# Mutating an antibody Fv against a Lentisphaerota Smr domain-containing protein

Target sequence, possibly a single domain of the protein: MSSKKNKKVMYHYDMELDLHGCNAEDAIVLLDRTILANENSSIMVIHGKGSGILRRAVRDFLKGNRFVRDVHYGEDINIIGADGITVVYTL

Starting Fv: VH: EVQLVQSGAEVKKPGSSVKVSCKASGGIFELFLISWVRQAPGQGLEWMGGINLFTGKANYAQKFQGRVTITADESTSTAYMELSSLRSEDTAVYYCARKEIVSPSFFKSWGQGTLVTVSS VL: NFMLTQPHSVSESPGKTVTISCTRSSGSIDDMFVYWYQQRPGSAPTTVIYRFVFRASGVPDRFSGSIDSSSNSASLTISGLKTEDEADYYCQSRDIDDGFVVFGGGTKLTVL

A model of the two together, with the target as the first chain:
């Protein structure tokens, strides 16, 4: 209780998408498939930060995506994983 | 409801290799992440490596790099772990465990374990 | 990568509360989720807590998880201890970049 204001926010998401081991091409295939299969859903996309290649590919793909309602970068919403995560809300 | 059934116990000599199988039933095999975790007698859990079945790519803990090979056969829904150059300290129970790529991302199913005994 | 350190053993009486800590050696405990597994003798592990705080299906609400960022740790708390809770407990996390799985050393819980 007394430390509540210092806690990371623990959101419940409908699903997780783990992109470890994927190159950018494979990651986008999985991401696209997951978005199209799961309407009106929240997806925690785990891509890591590393060199930033996978993170950038994911975030670039999401920009202007017609099946995506909203995108939140993990570093902007104070969640576990920070800039290694991108949260996607699908239409 | 996904079940993982592993091959039976094995007794091996030092310097040899062992290959343990892990057959999945249920679920969509290509969407699994399969990890191999071992447990020596009286010891804790030790991650050896895993395979992403969508990409077919394996990764290995540093300790096992060069001695372990993890593969899969999609047609039989079976993952394999091969450990070479066996030593007595490799005596352990070997588990396969799976996560789904899509959700939730924790080890939902564990195989029953395969005892591998390395003795002369 | 990093290590997760747990106490080797803890014990407490039935009906009491025990807390098992899981401390991350390098990097932040907040870098990736922590999971908790229960392993009874002769059996494979089963999930108790996922993503720090959420109970797996079928797990009684007397099991709970928490984070303490100031001590760089996560904890599993079991209240109303029962004799069937006697087991080994493992925390687990991952390196967020390479995805390597890291287990804590395990804690033997004895219910006296």
């Amino acid at each position: 209780m007394s430390s509540k204001k210092n806690k990371k926010v623990m959101y419940h998401y409908d699903m997780e998408l783990d992109l470890h081991g994927c190159n950018a091409e494979d990651a986008i295939v999985l991401l696209d498939r997951t978005i199209l299969a799961n309407e009106n859903s929240s997806i925690m996309v785990i891509h890591g930060k590393g060199s930033g290649i996978l993170r950038r590919a994911v975030r670039d793909f999401l920009k202007g995506n017609r099946f995506v309602r909203d995108v939140h970068y993990g570093e902007d919403i104070n969640i576990i994983g920070a800039d290694g995560i991108t949260v996607v809300y699908t239409l | 409801e996904v079940q993982l059934v592993q091959s039976g116990a094995e007794v091996k000599k030092p310097g040899s290799s062992v290959k343990v199988s892990c057959k999945a039933s249920g679920g969509i095999f290509e969407l699994f992440l399969i990890s191999w975790v071992r447990q020596a007698p009286g010891q804790g859990l030790e991650w050896m490596g895993g395979i992403n079945l969508f990409t077919g790519k394996a990764n290995y803990a540093q300790k096992f790099q060069g001695r372990v090979t993890i593969t899969a056969d999609e047609s039989t829904s079976t993952a394999y772990m091969e450990l070479s150059s066996l030593r007595s300290e490799d005596t352990a129970v070997y588990y396969c465990a799976r996560k789904e790529i899509v959700s939730p991302s924790f080890f939902k199913s564990w195989g029953q374990g395969t005892l591998v005994t390395v003795s002369s | 990568n990093f290590m997760l350190t747990q106490p080797h053993s803890v014990s407490e009486s039935p009906g009491k509360t025990v807390t098992i800590s899981c401390t991350r050696s390098s990097g932040s405990i907040d870098d990736m989720f922590v999971y908790w597994y229960q392993q009874r003798p002769g059996s494979a592990p089963t999930t108790v807590i996922y993503r720090f705080v959420f109970r797996a299906s079928g797990v009684p609400d007397r099991f709970s998880g928490s984070i303490d960022s100031s001590s760089n740790s996560a904890s599993l708390t079991i209240s109303g201890l029962k004799t069937e809770d006697e087991a080994d407990y493992y925390c687990q996390s991952r390196d967020i970049d390479d995805g390597f799985v890291v287990f804590g050393g395990g804690t033997k819980l004895t219910v006296l």

The site ran along the target's Met15–Asp18 strand and His20 loop, flanked by the helix carrying Asp26, Leu30 and Thr34 and by a hydrophobic patch around Met10, Met44 and Ile80. Antibody residues are marked heavy or light and numbered sequentially along each chain; unmarked residues are the target's. All structures were computed, and each outcome reflects a predicted interface score rather than a measurement.

## CDR-H3 and the light-chain loops

The first mutant, heavy p.Val102Ile / light p.Met32Leu, scored about level with the start, which remained the working design. Heavy Ile102 only grazed Thr34, and light Leu32 only grazed Ile46, where the original side chains had packed. Neither contact appeared critical here.

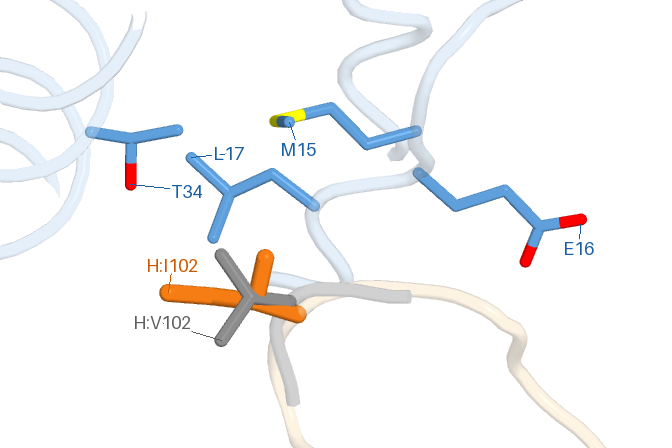
Heavy p.Val102Ile near Met15 and Thr34, with the old side chain gray, the new one orange and target residues blue. Only one of the repeated predictions is pictured each time, with dashes for its possible hydrogen bonds; only those that persist from model to model count as bonds in the text.

Light p.Asp31Glu was predicted to be harmless but was not kept. Aspartate had brushed Gly81, and the longer glutamate merely skirted Ile80 and Gly81.

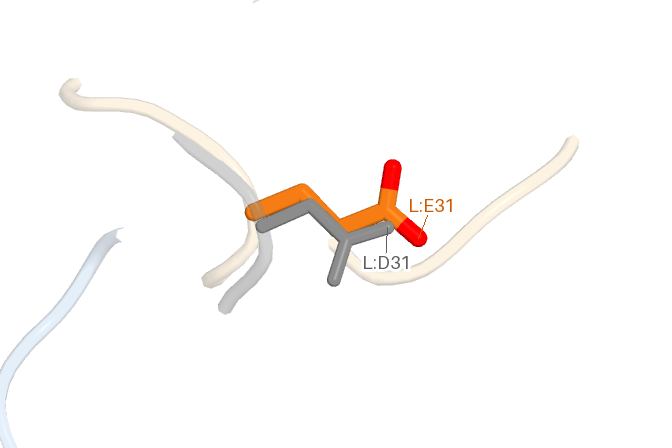
Light p.Asp31Glu, with no target residue close enough to draw.

With light p.Arg94Glu the modelled interface improved, giving a new working design. The direct contacts did not explain this: arginine had made a salt bridge to Asp18 and a hydrogen bond to His20, whereas glutamate put a like charge beside Asp18. Shifts elsewhere may have compensated, as light Phe33 and light Arg51 settled against Met10, although light Asp30 and light Met32 lost contacts.

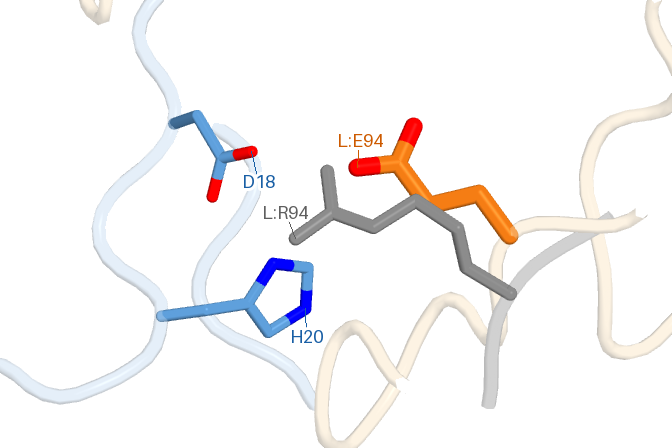
Light p.Arg94Glu beside Asp18 and His20.

Heavy p.Pro104Arg was superior by the score and was carried forward. Proline had made no lasting contact, while arginine lay against Met15 and hydrogen-bonded to Asn38. Heavy Lys99 also gained salt bridges to Glu16 and Asp18. A long, positive side chain plausibly suited this acidic stretch.

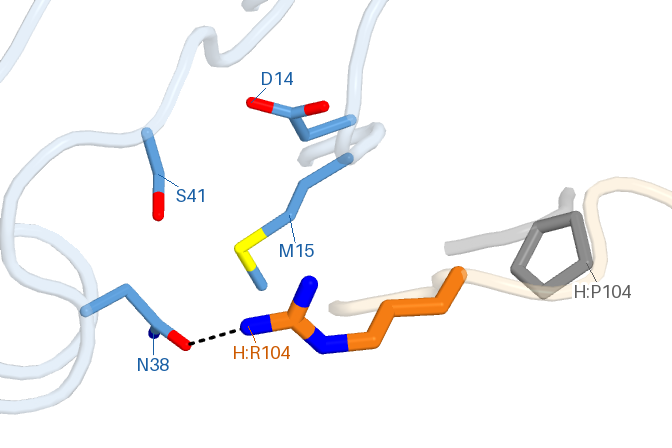
Heavy p.Pro104Arg with Asp14, Met15 and Asn38.

Heavy p.Ser103Gly made little difference to the score and was set aside. The hydrogen bond to Glu16 survived, since it joined the two backbones and needed no side chain. Neighbouring heavy Arg104 exchanged Met15 and Asn38 for hydrogen bonds to His12 and the backbone of Tyr13 and Asp14.

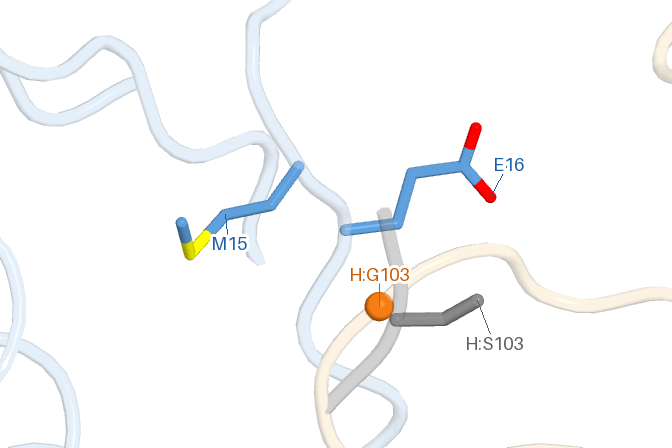
Heavy p.Ser103Gly beside Met15 and Glu16.

The modelled interface deteriorated sharply with light p.Arg51Phe / light p.Gly99Met, and both were dropped. Light Arg51 had rested on Met10 and Met44; the phenyl ring lay against Glu16, Met44 and Ile46, with no charge to offer the acid. Light Met99, like glycine, scarcely reached His20, and heavy Asn52 lost its bond to that residue's backbone. Either mutation could have been responsible.

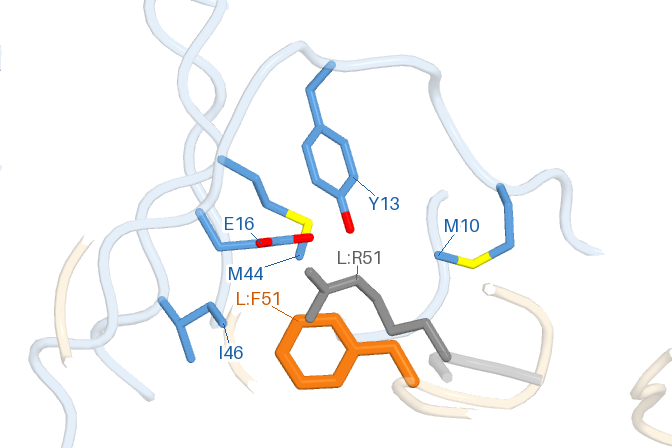
Light p.Arg51Phe among Met10, Glu16, Met44 and Ile46.

Light p.Ile96His was predicted to be very harmful and was rejected. Isoleucine had nestled against Ile80, Gly81 and Gly84 while its backbone bonded to His20. Histidine gave these up for Lys49 and Gly50, and heavy-chain contacts with Glu16, Asp18 and His20 disappeared too. The polar ring probably fitted poorly where an aliphatic side chain had anchored the loop.

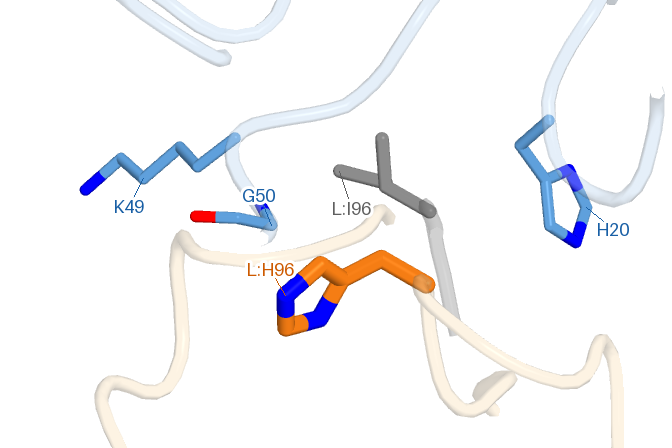
Light p.Ile96His near His20, Lys49 and Gly50, with the earlier binder superimposed on the new pose.

## CDR-H3 along the acidic strand

Heavy p.Arg104Ile was inferior by the score, so arginine stayed. Isoleucine lost the Met15 and Asn38 contacts and only skimmed Tyr13, Asp14 and Glu16, while heavy Lys99 lost its salt bridges. Hydrophobic bulk apparently could not replace arginine's reach and polar tip.

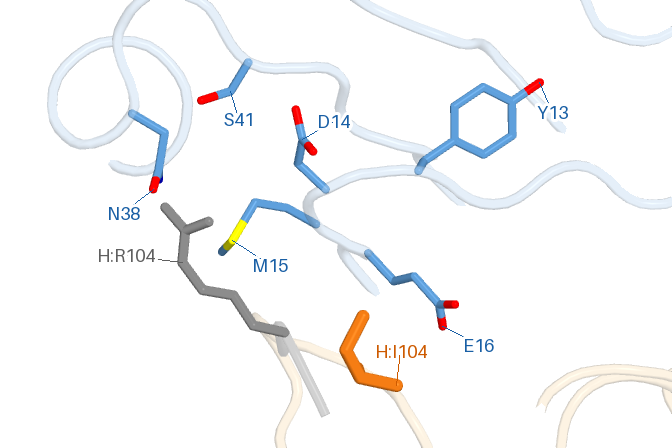
Heavy p.Arg104Ile with Tyr13 through Glu16 and Asn38.

Combining heavy p.Val102Ile / heavy p.Ser103Gly improved the modelled interface, and both entered the working design. Heavy Ile102 packed against Thr34, which valine by then only grazed. Heavy Gly103 kept the backbone bond to Glu16, and heavy Arg104 again turned toward His12, Tyr13 and Asp14. Glycine alone had caused that turn without a gain, so the extra packing probably mattered, perhaps helped by a more flexible loop.

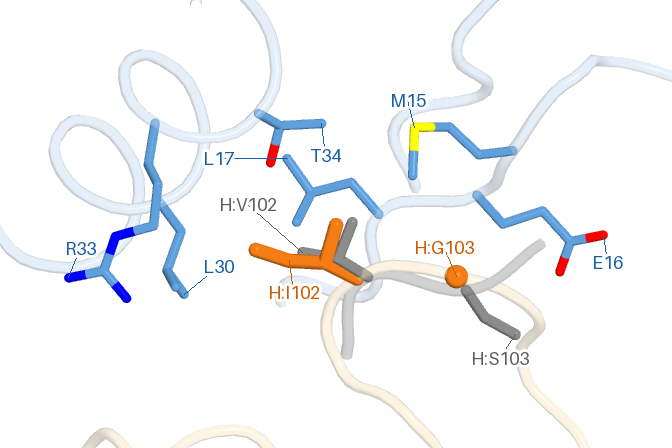
Heavy p.Val102Ile / heavy p.Ser103Gly with Glu16, Leu17 and Thr34.

## The strand and its flanking surfaces

Heavy p.Phe54Gly / light p.Phe54Trp / light p.Ile96Val / light p.Asp97Thr was far inferior by the score and was discarded. Glycine removed the ring that had covered Asp26, Val29 and Leu30. Light Trp54 kept His12 but lost Met10 and Tyr11, light Val96 retained much of isoleucine's role, and light Thr97 lost the bond to the Lys49 backbone. Uncovering the helix was a likely cost, though it was not isolated.

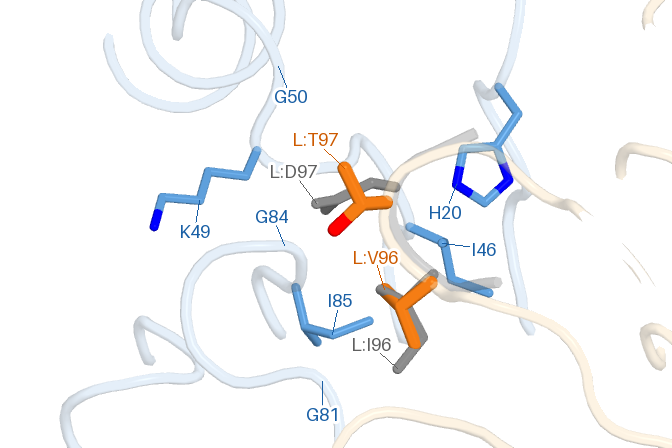
Light p.Ile96Val / light p.Asp97Thr near His20, Lys49, Gly81 and Gly84.

The mutant heavy p.Ile102Val / heavy p.Arg104Ala / light p.Met32Leu / light p.Ala56Pro was predicted to be harmful and was not adopted. Heavy Val102 drew back from Thr34, and heavy Ala104 could supply neither arginine's hydrogen bonds nor its salt bridge to Glu16. Both light positions had little or no target contact before or after, which pointed toward CDR-H3 as the cause.

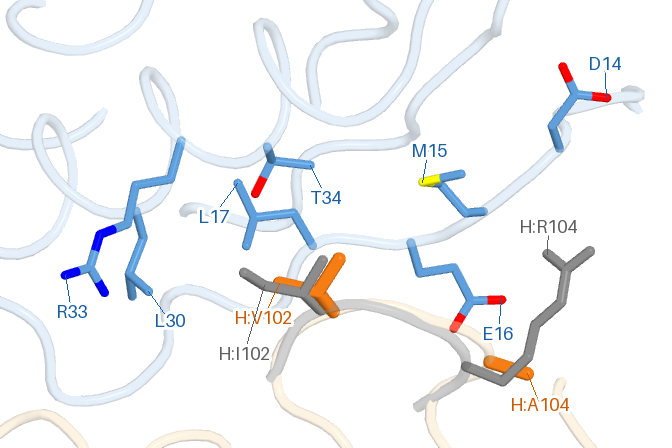
Heavy p.Ile102Val / heavy p.Arg104Ala with Asp14, Glu16 and Thr34.

Heavy p.Gly103Lys made the modelled interface deteriorate badly, so glycine remained. Lysine preserved the Glu16 backbone bond and added packing on Met15, but light Phe33 lost Met44 and light Tyr50 lost His12. Since serine and glycine had both been tolerated, the long, charged side chain may have disturbed how the Fv sat.

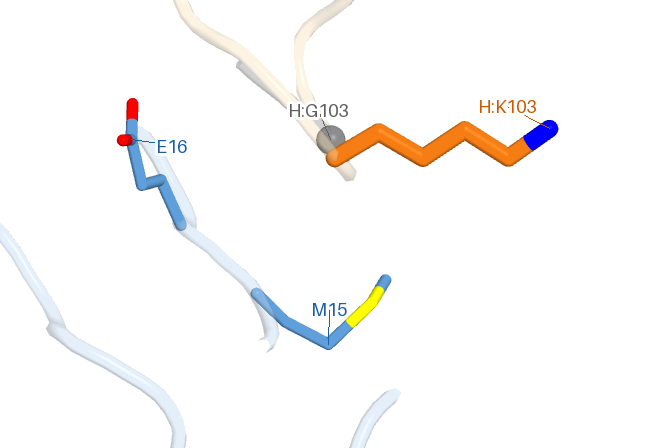
Heavy p.Gly103Lys beside Met15 and Glu16.

## CDR-H2 at the helix, and the light-chain rim

Heavy p.Asn52Gln / heavy p.Phe54Met / heavy p.Lys57Val / light p.Val53Glu was predicted to be strongly harmful and went no further. Heavy Gln52 lost the His20 backbone bond, and heavy Met54 held only Leu30 where phenylalanine had also covered Asp26 and Val29. Heavy Val57 still brushed Gly21 and light Glu53 still lay on Met10, leaving the first two mutations as the likelier causes.

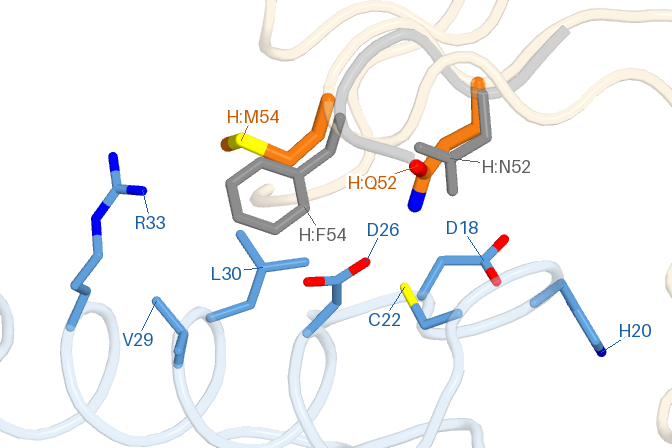
Heavy p.Asn52Gln / heavy p.Phe54Met facing His20, Asp26, Val29 and Leu30.

Light p.Asp30Glu left the score essentially unchanged, and the working design stood. Glutamate kept the Ile80 contact and also reached Lys8, which seemed to be worth little alone.

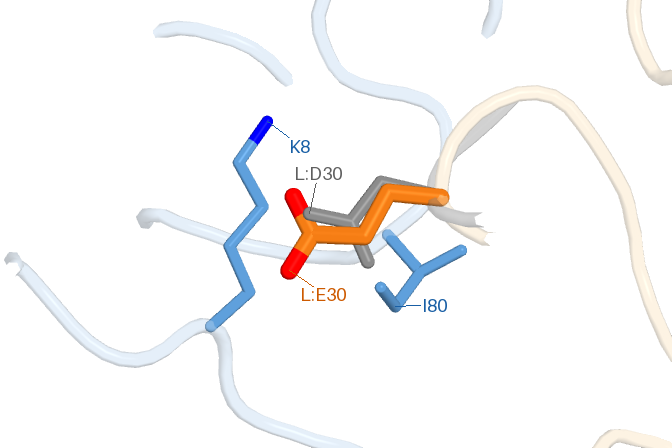
Light p.Asp30Glu with Lys8 and Ile80.

Heavy p.Thr55Asn / heavy p.Lys57Ala / light p.Asp30Glu / light p.Glu94Thr was predicted to be helpful and became the working design. Heavy Thr55 had simply rested on Cys22 and Asp26, whereas the asparagine hydrogen-bonded to Asp26 and the Gly21 backbone. Light Thr94 removed the negative charge beside Asp18, against which heavy Ser105 now packed. Heavy Ala57 stayed peripheral, and light Glu30 again reached Lys8. The new bonds and relieved repulsion were both plausible contributors, but could not be separated.

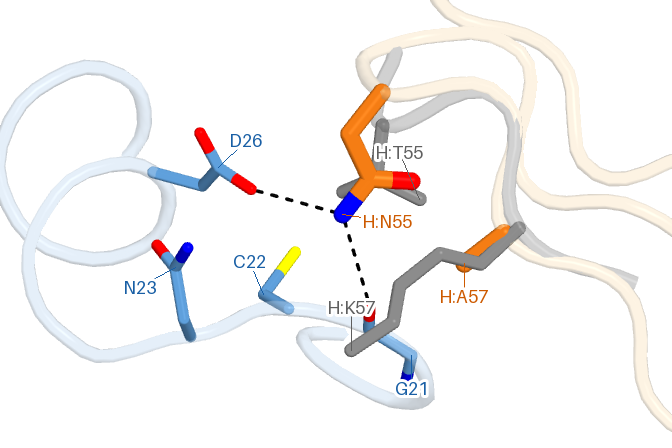
Heavy p.Thr55Asn / heavy p.Lys57Ala near Gly21, Cys22 and Asp26.

## Around Asp18 and the His20 loop

By the score, heavy p.Ile101Arg / heavy p.Ser105Arg was greatly inferior, and it was dropped. Heavy Ile101 had paired backbones with Asp18 and leaned on Leu30; arginine still bonded to the Asp18 backbone but lost that pairing and packing. Heavy Arg105 abandoned serine's bonds to Glu16 and Asp18. Fit apparently mattered more here than extra positive charge.

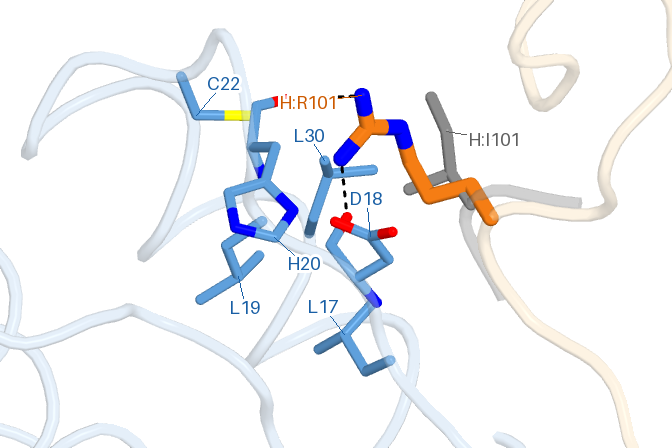
Heavy p.Ile101Arg with Asp18, His20 and Leu30.

With heavy p.Asn55Met / light p.Tyr50His / light p.Phe54Tyr / light p.Asp95Gln, the modelled interface deteriorated steeply, and none was kept. Heavy Met55 touched Cys22 and Asp26 without asparagine's hydrogen bonds. Light His50, in the framework, lost the bond to His12, light Tyr54 kept only Met10, and light Gln95 lost its backbone bond to His20. The damage may have been spread over several sites.

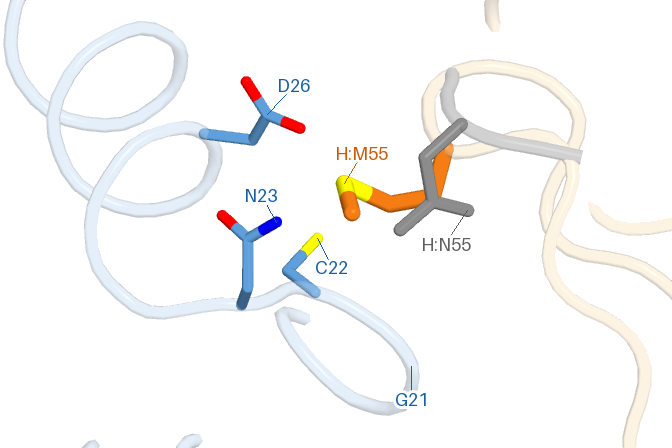
Heavy p.Asn55Met near Gly21, Cys22 and Asp26.

Heavy p.Lys99Phe was predicted to be severely harmful and was rejected. Lysine by then only brushed Asp18, and phenylalanine found no steady partner, so direct contacts explained little. Heavy Arg104 lost its hold on His12 and Glu16, suggesting that the ring disturbed the shape of CDR-H3.

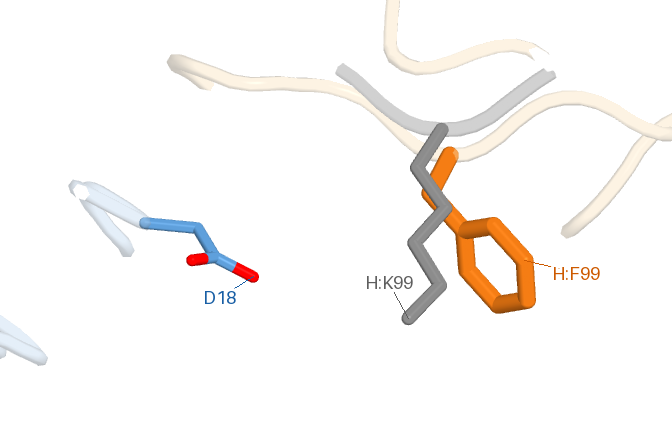
Heavy p.Lys99Phe near Asp18.

## The whole interface

The best design, far superior to the start by the score, carried heavy p.Thr55Asn / p.Lys57Ala / p.Val102Ile / p.Ser103Gly / p.Pro104Arg and light p.Asp30Glu / p.Arg94Thr. Its interface was predicted with confidence.

Final Fv: VH: EVQLVQSGAEVKKPGSSVKVSCKASGGIFELFLISWVRQAPGQGLEWMGGINLFNGAANYAQKFQGRVTITADESTSTAYMELSSLRSEDTAVYYCARKEIIGRSFFKSWGQGTLVTVSS VL: NFMLTQPHSVSESPGKTVTISCTRSSGSIEDMFVYWYQQRPGSAPTTVIYRFVFRASGVPDRFSGSIDSSSNSASLTISGLKTEDEADYYCQSTDIDDGFVVFGGGTKLTVL

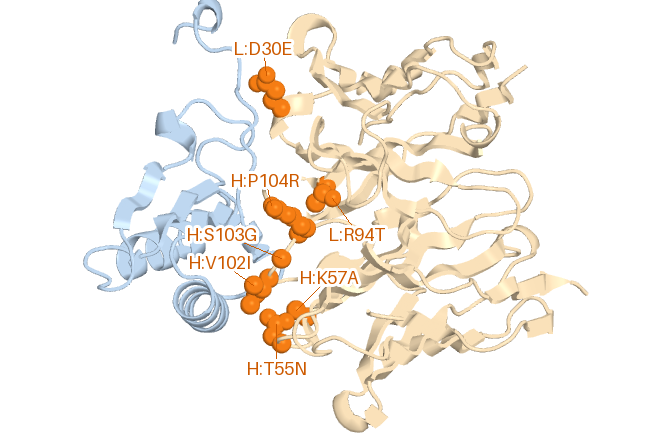
The final complex, with the target pale blue, the binder pale orange and side chains that differ from the start as orange spheres.

The predictions favored a CDR-H3 that paired its backbone with Glu16 and Asp18. That went with isoleucines at heavy 101 and 102 against the helix, small residues at heavy 103 and 105, arginine at heavy 104 reaching His12 and Glu16, and lysine retained at heavy 99. In CDR-H2 they favored an aromatic ring at heavy 54, with hydrogen-bonding asparagines at heavy 52 and 55.

On the light side, they favored an aliphatic residue at light 96 against Ile80, Gly81 and Gly84, arginine at light 51 by Glu16, and aromatics over Met10, His12 and Met44. A small neutral residue at light 94 belonged to the best combination, though it was never tested alone. The predictions argued against arginine at light 94, histidine at light 96, a long side chain at heavy 103, and adding positive residues along the strand merely because it was acidic.